The target was a DUF3782 domain-containing protein from Archaea, or possibly one domain of it. Its site combined a largely hydrophobic helical surface with a short stretch of strand, neighbouring loops and an acidic tail.

Target sequence: MQTLSDEERQQRLEERFASLEERQRLEREMVDSRRVLSVIGHRFGVLSEAGFREAMKGVVEEIFGVAEVDRWVYRDEVGVVYGSPAVVEVDVLVKDGENILLEVKSRVCKGDVSILARKGELYEKVTKVKPRLAIIGGFIDRDAYVLAKRVNVEIKPISEDLII

Starting minibinder, 84 residues: MSYSRLKLLLYFFGMNAGMPPEEVEELVREAMEIVEEKGPEGAIDELVEMMERISDEYGMDEEEKRAHIRAVVRELRRLARASQ

The predicted pose of the binder on its target:
Amino acid sequence: MQTLSDEERQQRLEERFASLEERQRLEREMVDSRRVLSVIGHRFGVLSEAGFREAMKGVVEEIFGVAEVDRWVYRDEVGVVYGSPAVVEVDVLVKDGENILLEVKSRVCKGDVSILARKGELYEKVTKVKPRLAIIGGFIDRDAYVLAKRVNVEIKPISEDLII
Amino acid sequence: MSYSRLKLLLYFFGMNAGMPPEEVEELVREAMEIVEEKGPEGAIDELVEMMERISDEYGMDEEEKRAHIRAVVRELRRLARASQ
């Protein structure tokens, strides 16, 4: 079970492998990676983030209301989410005592649903809080929609016409 | 009035069509200029024509193309009703 020592372990690794200059570069890269929304843009690299981010924020507020959105970043040493050690990131919407793990995807496939469910398991293990899980999707594969119901992932299509 | 949903629908359409990021930004900007000029209802035909042309250029799957177009048209009509 990963606990507070996982963050301590990650810090030690960074100190061991990095000169001051490389450590500062790595830290900047991790911060930049956290700013890149897990939501979208894998295929494009860079959109005009202001316009897209503003539209996304508007939709999130429309669906969930005004809420605090934080980014959760955790080194998954066991490989709960991806099957091997990796840094896991997800947006967390905090409102009215609830934590909602939120992904926003232009297209939602079955694998996206599975990954979010595993992120929820990791989050609960680490924080001791059982989160709600939601994907705002632009285009929803039918088998993703079906799987989501089985694993309690809320699919929020931005239009009902985009569920096939 | 919030156009956030319409913009996000158009962003997702461009991304799913496979457009380069700068072209997706141009698509959204051009679409919103038409909506501002003609209103949501008045923009429908022109946005549909734009989306069909882009979908054909980039080879978007026919089922996905039509789903995106229906979603944009539905949102434009929702916005038109909300402005009355």
């Amino acid at each position: 079970m990963q606990t507070l020592s996982d963050e301590e372990r990650q810090q030690r690794l960074e100190e061991r492998f990095a000169s001051l200059e490389e450590r500062q570069r790595l830290e900047r890269e991790m911060v930049d990676s956290r700013r890149v929304l897990s939501v979208i843009g894998h295929r494009f690299g860079v959109l005009s983030e202001a316009g897209f981010r503003e539209a996304m924020k508007g939709v999130v507020e429309e669906i969930f209301g005004v809420a605090e959105v934080d980014r959760w970043v955790y080194r998954d040493e066991v490989g709960v989410v991806y099957g091997s050690p990796a840094v896991v990131e997800v947006d967390v919407l905090v409102k009215d005592g609830e934590n909602i793990l939120l992904e926003v995807k232009s297209r939602v496939c079955k694998g996206d649903v599975s990954i979010l469910a595993r992120k929820g398991e990791l989050y609960e293990k680490v924080t001791k809080v059982k989160p709600r899980l939601a994907i705002i999707g632009g285009f929803i594969d039918r088998d993703a929609y079906v799987l989501a119901k089985r694993v309690n992932v809320e699919i929020k299509p931005i239009s009902e016409d985009l569920i096939i | 009035m919030s156009y956030s949903r319409l913009k996000l629908l158009l962003y997702f359409f461009g991304m799913n069509a496979g457009m380069p990021p700068e072209e997706v930004e141009e698509l959204v900007r051009e679409a919103m200029e038409i909506v501002e000029e003609k209103g949501p209802e008045g923009a429908i035909d022109e946005l549909v024509e734009m989306m069909e042309r882009i979908s054909d250029e980039y080879g978007m799957d026919e089922e996905e193309k039509r789903a995106h177009i229906r979603a944009v048209v539905r949102e434009l009509r929702r916005l038109a009703r909300a402005s009355q």

All structures and binding effects here are computed predictions, not experimental findings.

At the start, binder helix 1 laid Leu8, Tyr11, Phe12 and Met15 around the target's Phe52, while its Arg5 paired with target Glu62. On binder helix 4, Glu64 paired with target Arg107, and Arg70 and Arg74 met the acidic tail. Each variant was made from the best binder so far, the incumbent, and compared with it.

Within the binder, the Phe12Val/Gly14Ile change sharply decreased predicted affinity. Phe12 had reached into a target pocket lined by Phe52, Val104, Lys105, Ser106, Gly137, Gly138 and Ile158. The short valine kept only Ser106 and Ile158, and the pose shifted. Lost packing is a plausible cause, although Ile14, which had no steady target contact, may have contributed.

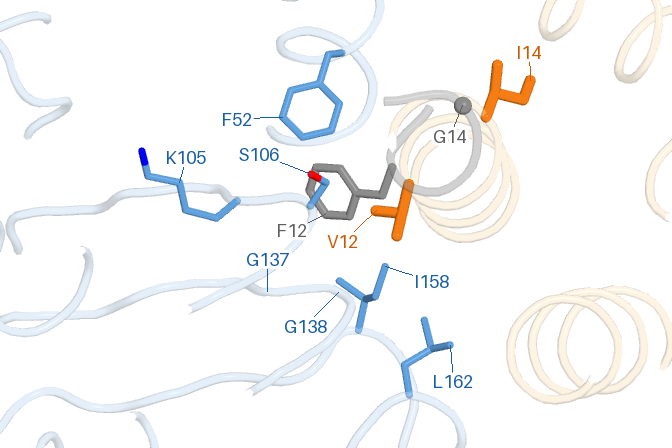
Phe12Val/Gly14Ile near target Phe52, Ser106 and Ile158, with old side chains in gray, new ones in orange and target residues in blue. Dashes in these pictures mark polar contacts in a single prediction; some don't hold up in repeat predictions, and the text doesn't count them.

When the binder was modified through Ala67Gly, its computed affinity held steady. This helix 4 alanine had only grazed the target's Phe139 and tail, and glycine still brushed target Asp161 and Leu162. The methyl group apparently contributed little, and the starting design remained the incumbent.

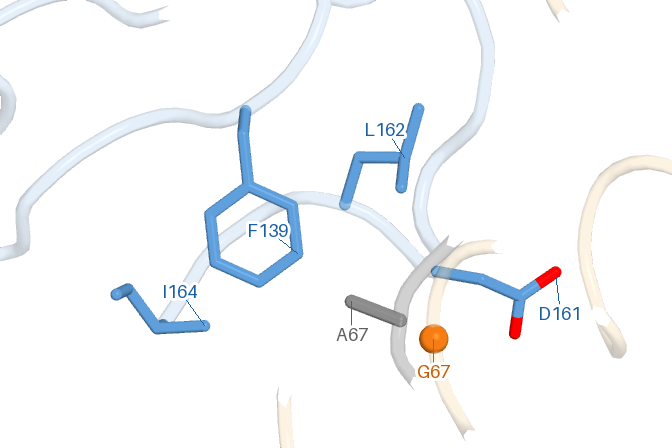
Ala67Gly beside target Phe139, Asp161, Leu162 and Ile164.

Phe12Leu was predicted to give a worse binder. Of the target pocket, leucine retained only Gly138, and the binder's Tyr11 and Asn16 lost their hydrogen bonds to the target backbone. A new hydrogen bond from binder Ser2 to target Glu62 evidently did not compensate. In this background, removing the ring seemed to loosen its neighbours too.

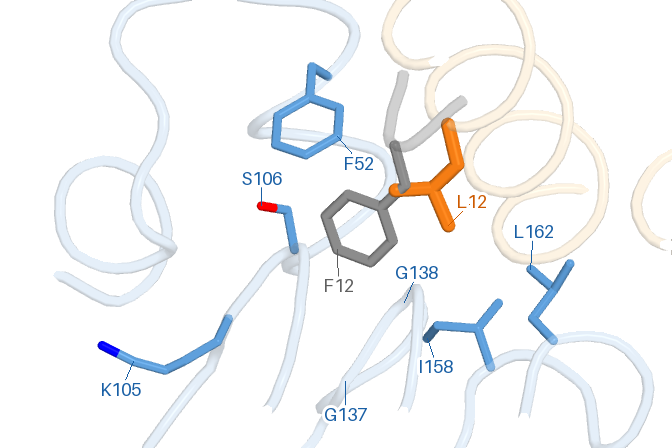
Phe12Leu among target Phe52, Ser106, Gly138 and Ile158.

The Phe12Asn variant was also modelled as a weaker binder than the incumbent. Asparagine hydrogen-bonded to the backbone of target Gly138 and touched Ile158, but gave up the rest of the pocket, while binder Tyr11 again lost its backbone hydrogen bond. A small polar group probably could not repay the lost nonpolar contact.

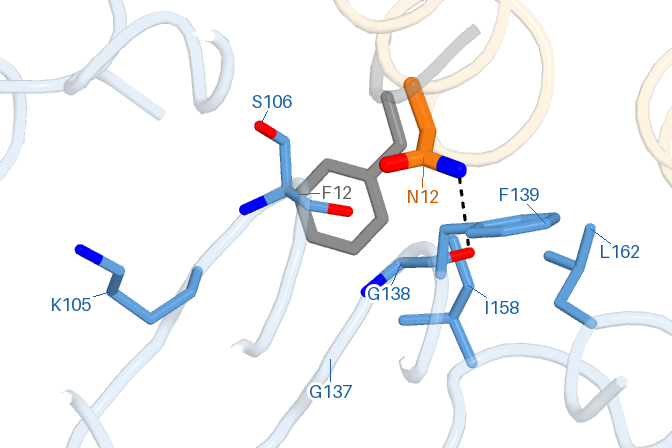
Phe12Asn with target Ser106, Gly138 and Ile158.

The Met19Ala change did not appreciably alter the binder's predicted affinity. Neither side chain at this loop position made lasting contact with the target, which fits the neutral result. Elsewhere, binder His68 picked up target Phe139 and binder Tyr11 let go of target Ala55. The mutation was not kept.

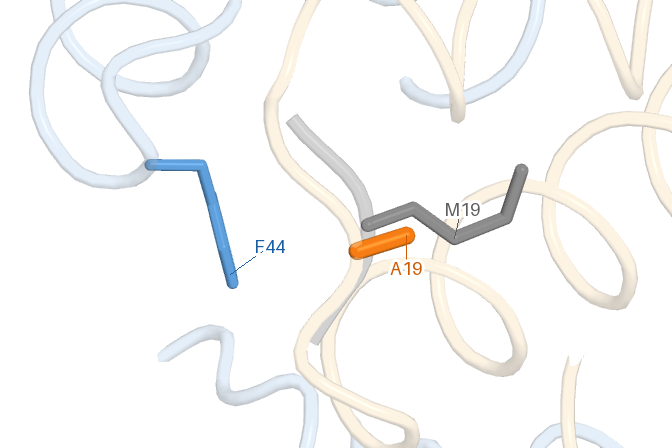
Met19Ala shown with target Phe44.

With His68Trp, the binder's computed affinity rose, and this variant became the incumbent. The helix 4 histidine had rested against target Leu162 alone, whereas tryptophan also covered Gly138 and Phe139. Its broader ring probably helped by spanning the target's loop and tail. Meanwhile, binder Asn16 traded some of its contact with target Ser106 for a hydrogen bond to Arg107.

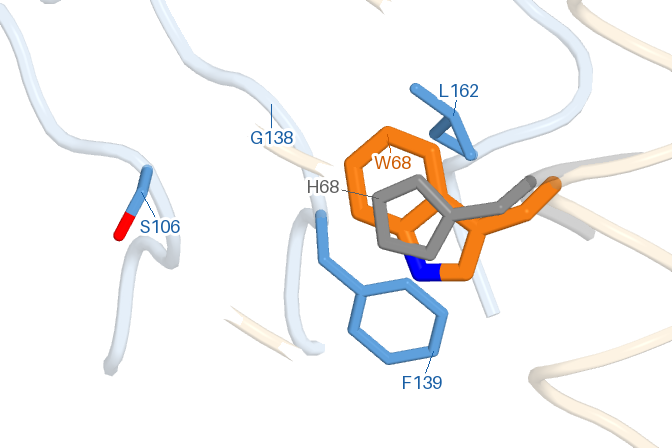
His68Trp against target Gly138, Phe139 and Leu162.

For Tyr11Leu/Trp68Gln/Ala71Arg, the prediction was a far worse binder. It could not be placed reliably on the target, so its contacts are unknown. The mutations removed aromatic rings from target Phe52 and Phe139 and put a long, charged side chain where alanine had met target Leu162. Any of these could have hurt.

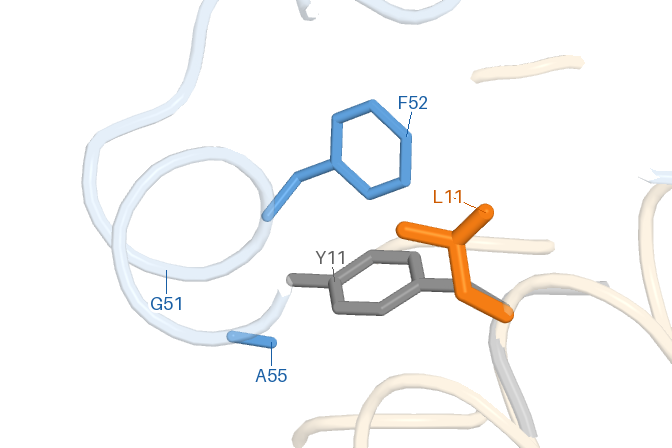
Tyr11Leu near target Gly51, Phe52 and Ala55, with the variant laid onto the earlier design's pose.

The Leu8Phe/Tyr11Trp/Glu25Phe variant was expected to bind much more weakly than the incumbent. Phe8 kept leucine's partners and added target Ala55, and Phe25 on helix 2 lay against target Ser48 instead of Glu49. Trp11 still touched target Phe52, but lost Gly51 and the backbone hydrogen bond, and binder Met15 came away from Phe52. The extra bulk may have crowded this surface, though no mutation was isolated.

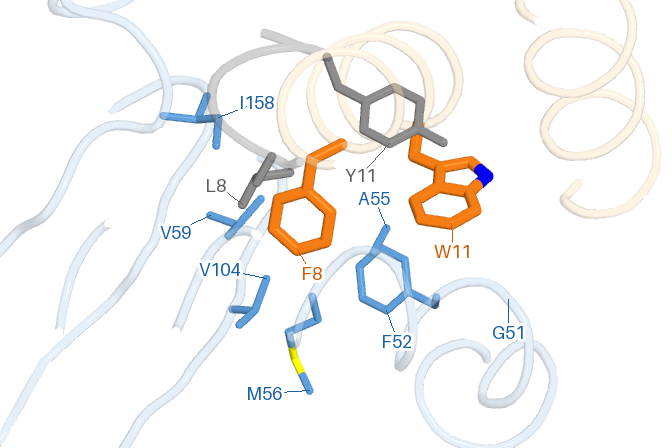
Leu8Phe/Tyr11Trp facing target Gly51, Phe52, Ala55, Met56 and Val59.

Within the binder, the Phe12Leu/Arg29Glu change increased predicted affinity, and both mutations were carried forward. In a shifted pose, Leu12 sat against target Val104, Ser106 and Ile158. Binder Asn16 gave up its hydrogen bonds and, along with Ala67, settled against target Phe139.

Leucine alone had hurt the starting design, so context mattered. Perhaps Trp68 supported a different seating that suited the smaller residue. Position 29 on helix 2 had no steady target contact before or after, but an indirect effect of its charge reversal cannot be excluded.

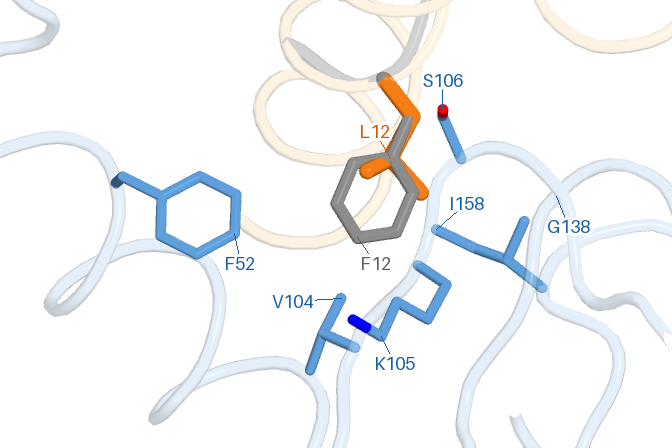
Phe12Leu among target Val104, Ser106 and Ile158, with the old binder laid onto the new pose.

After the binder was modified through Asn16Lys/Ile54Leu/Arg70Lys, its computed affinity fell. Lys16 touched target Ser106 instead of Phe139, and the salt bridge from binder Glu64 to target Arg107 disappeared, as did binder Tyr11's hydrogen bond. Lys70 preserved the pairing with target Asp161, and Leu54 on helix 3 stayed out of the interface. A positive charge near Arg107 is therefore a reasonable, if unproven, suspect.

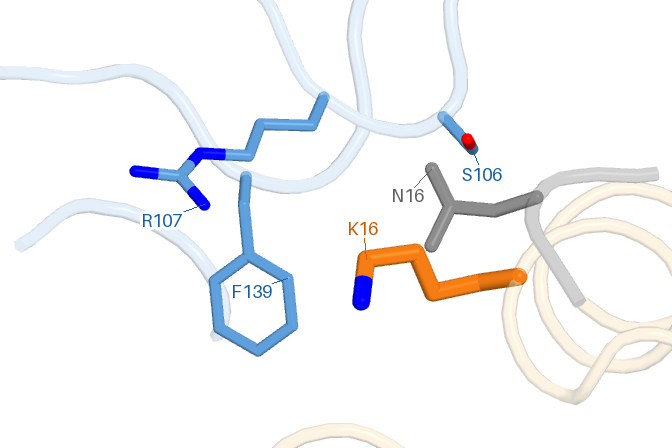
Asn16Lys beside target Ser106, Arg107 and Phe139.

Arg5Gln/Glu22Ser/Glu64Ala was modelled as a worse binder. Gln5 kept the hydrogen bond to the backbone of target Ile158, and Ala64 still touched target Phe139, but their salt bridges to Glu62 and Arg107 were gone and the pose moved. Since binder position 22 had no regular partner, the lost charge pairs are the likeliest explanation.

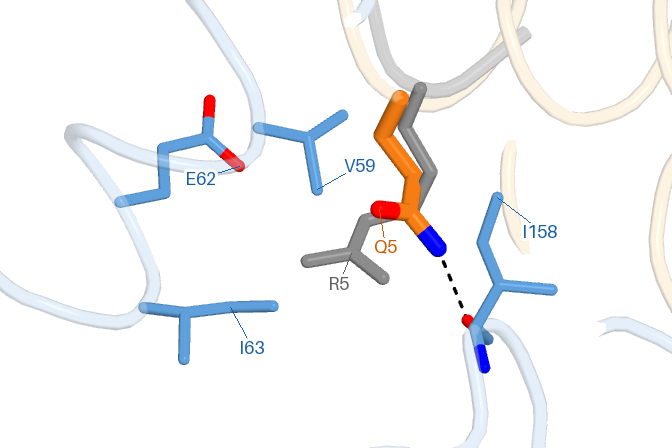
Arg5Gln with target Val59, Glu62 and Ile158.

The Met1Ser/Asn16Asp/Val24Ile variant was predicted to bind more strongly than the incumbent, and replaced it. Asp16 lay against target Phe139 as asparagine had, while a change in pose brought binder Ala67 onto target Leu162. Neither Ser1 at the terminus nor Ile24 on helix 2 engaged the target. Aspartate might suit the nearby positive charge of target Arg107, but no salt bridge appeared, and the contacts do not settle which mutation helped.

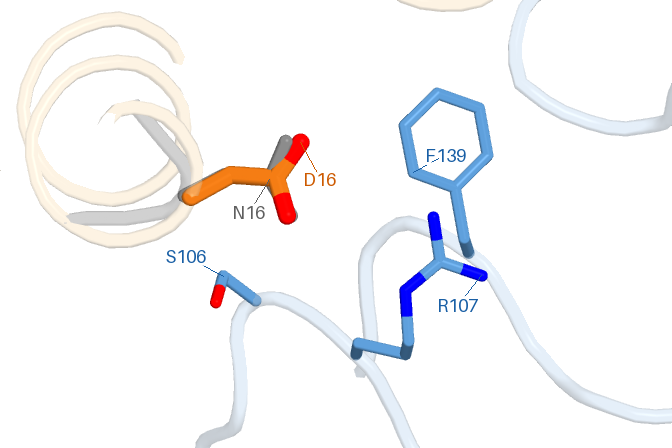
Asn16Asp near target Ser106, Arg107 and Phe139, with the old binder laid onto the new pose.

The Tyr11Ala/Glu25Phe change decreased the binder's modelled affinity. Alanine still touched target Phe52, but lost Gly51, Ala55 and the backbone hydrogen bond, and binder Leu8 slipped off target Met56. Binder position 25 met target Ser48 either way, which points to the missing tyrosine as the likelier cause.

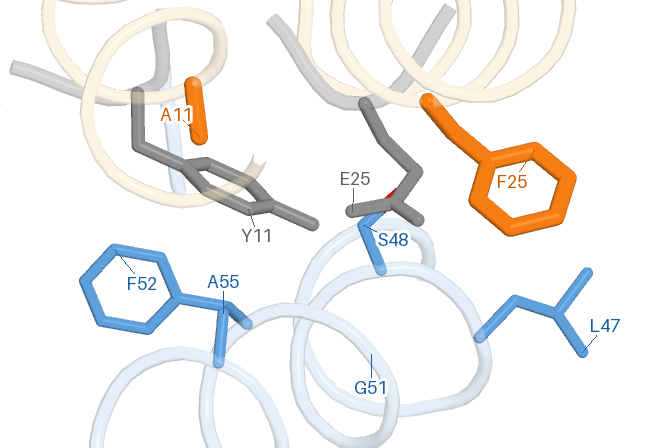
Tyr11Ala/Glu25Phe along target Ser48, Gly51, Phe52 and Ala55.

With Leu12Phe/Lys65Ser/Arg74Lys, the binder's expected affinity fell. The restored phenylalanine reached more of the pocket, yet binder Leu8 lost target Val104 and binder Asp16 lost target Phe139. Arg74 had paired with both Glu160 and Asp161 of the target, whereas lysine, lacking the broad guanidinium group, held only Asp161. Binder position 65 made no steady contact, so either of the other mutations could explain the drop.

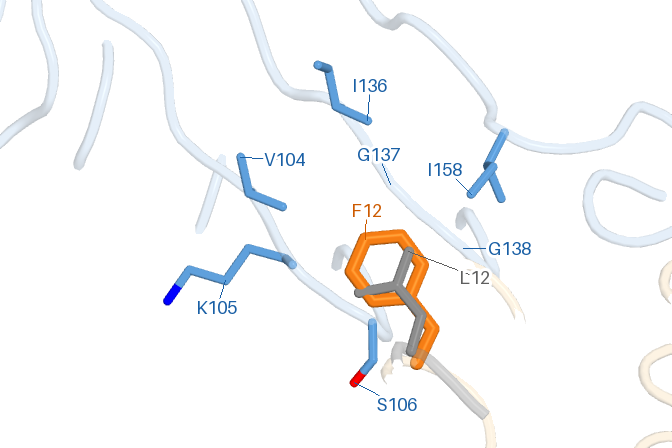
Leu12Phe among target Val104, Lys105, Ser106, Gly138 and Ile158.

Tyr11Leu on its own was computed to be a far worse binder. Leucine stayed against target Phe52 but lost Gly51 and Ala55, and had no hydroxyl to offer the target backbone. Binder Leu8 and Met15 also lost target Met56 and Phe52, respectively. Hydrophobicity alone was apparently insufficient here, and tyrosine probably helped seat the surrounding helix.

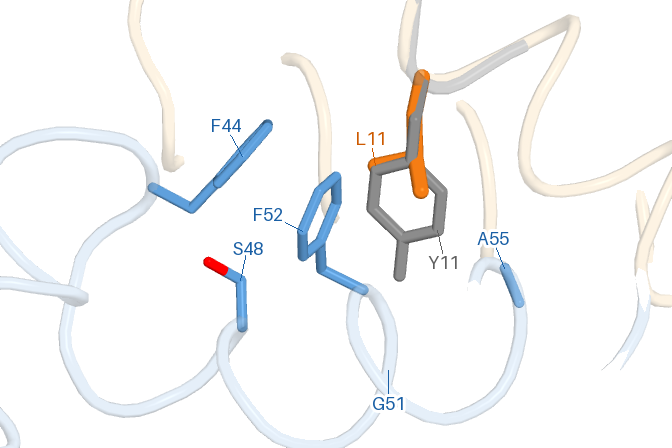
Tyr11Leu beside target Gly51, Phe52 and Ala55.

The Leu12Phe/Asp16Asn/Arg70Ser variant was a weaker predicted binder than the incumbent. Phe12 regained its original pocket contacts, Asn16 again bonded to the backbone of target Ser106, and Ser70 hydrogen-bonded to target Asp161. However, the pose shifted, binder positions 16 and 67 left target Phe139, and Ala67 also left target Leu162. That packing may have been worth more than the contacts recovered, although losing Arg70's charge could also have mattered.

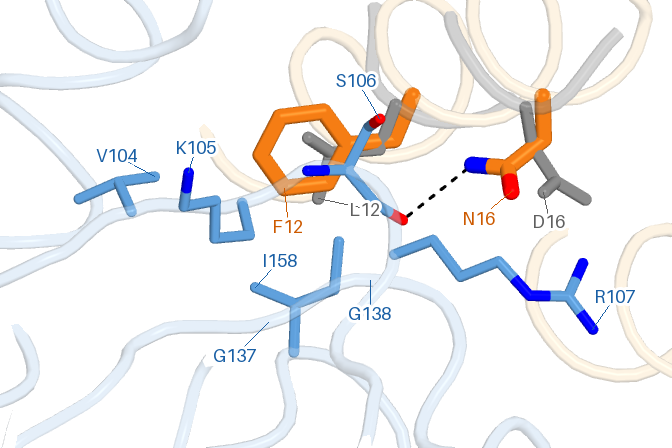
Leu12Phe/Asp16Asn with target Val104, Ser106, Arg107 and Ile158.

Within the binder, the Leu12Trp/Glu36Tyr change lowered computed affinity. Tryptophan contacted the whole pocket and reached target Ile136, while Tyr36 on helix 2 found no steady partner. The binder shifted, gaining salt bridges from its Arg70 and Arg78 to target Asp161 and Glu62, but its Leu8, Asp16 and Glu63 lost target Val104, Phe139 and Ile164, respectively. Filling the pocket more fully seemed to cost fit elsewhere.

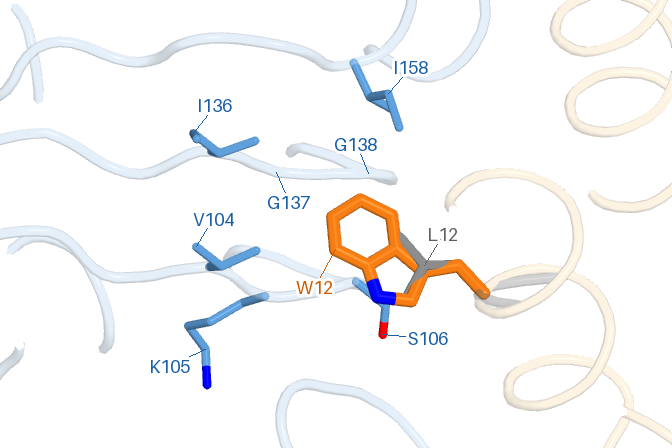
Leu12Trp among target Val104, Ile136, Gly138 and Ile158, with the old binder laid onto the new pose.

When the binder was modified through Ser4Met/Leu12Tyr/Arg70Leu, its predicted affinity fell steeply. No trustworthy arrangement of the complex emerged, so any explanation is tentative. Methionine may have been too large where serine had nestled against target Ala55 and Gly58, tyrosine added bulk and a hydroxyl at the pocket, and leucine offered no charge to target Asp161.

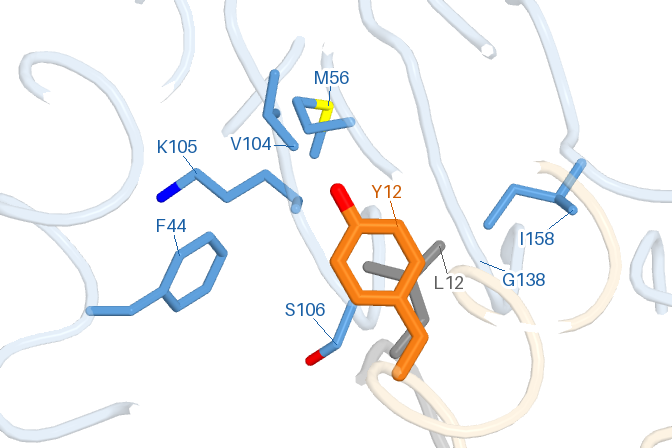
Leu12Tyr shown with target Val104, Ser106, Gly138 and Ile158.

The best design overall carried Met1Ser/Phe12Leu/Asn16Asp/Val24Ile/Arg29Glu/His68Trp. It was predicted to bind far better than the starting design, with a confidently modelled interface.

Its sequence: SSYSRLKLLLYLFGMDAGMPPEEIEELVEEAMEIVEEKGPEGAIDELVEMMERISDEYGMDEEEKRAWIRAVVRELRRLARASQ

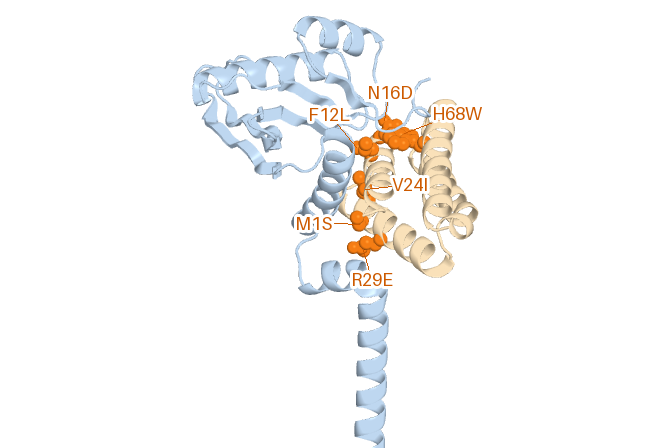
The whole final complex, with the target in pale blue, the binder in pale orange and side chains that differ from the start as orange spheres.

For this target, the predictions favored a closely fitted hydrophobic face on binder helix 1, with Leu8 against target Phe52, Met56 and Val59, and a small Ser4 beside it. Tyr11 was the clearest preference, supplying both ring packing and a hydrogen bond to the backbone of target Phe52. On helix 4, they favored Trp68 across target Phe139 and Leu162, the only gain traced to a single mutation, with alanines at 67 and 71 alongside. Binder position 12 depended on context: phenylalanine did best in the starting design, but once leucine was established, every variant with an aromatic there fared worse, always in company with other mutations.

Around that core, the predictions favored complementary charges: binder Arg5 for target Glu62, binder Glu64 for target Arg107, and binder Arg70 and Arg74 along the acidic tail, with binder Asp16 against target Phe139. They argued against replacing Tyr11 or putting a small polar residue at position 12 and, less certainly, against lysine at 16, neutralizing the salt bridges or adding bulk at 4, 8 and 71.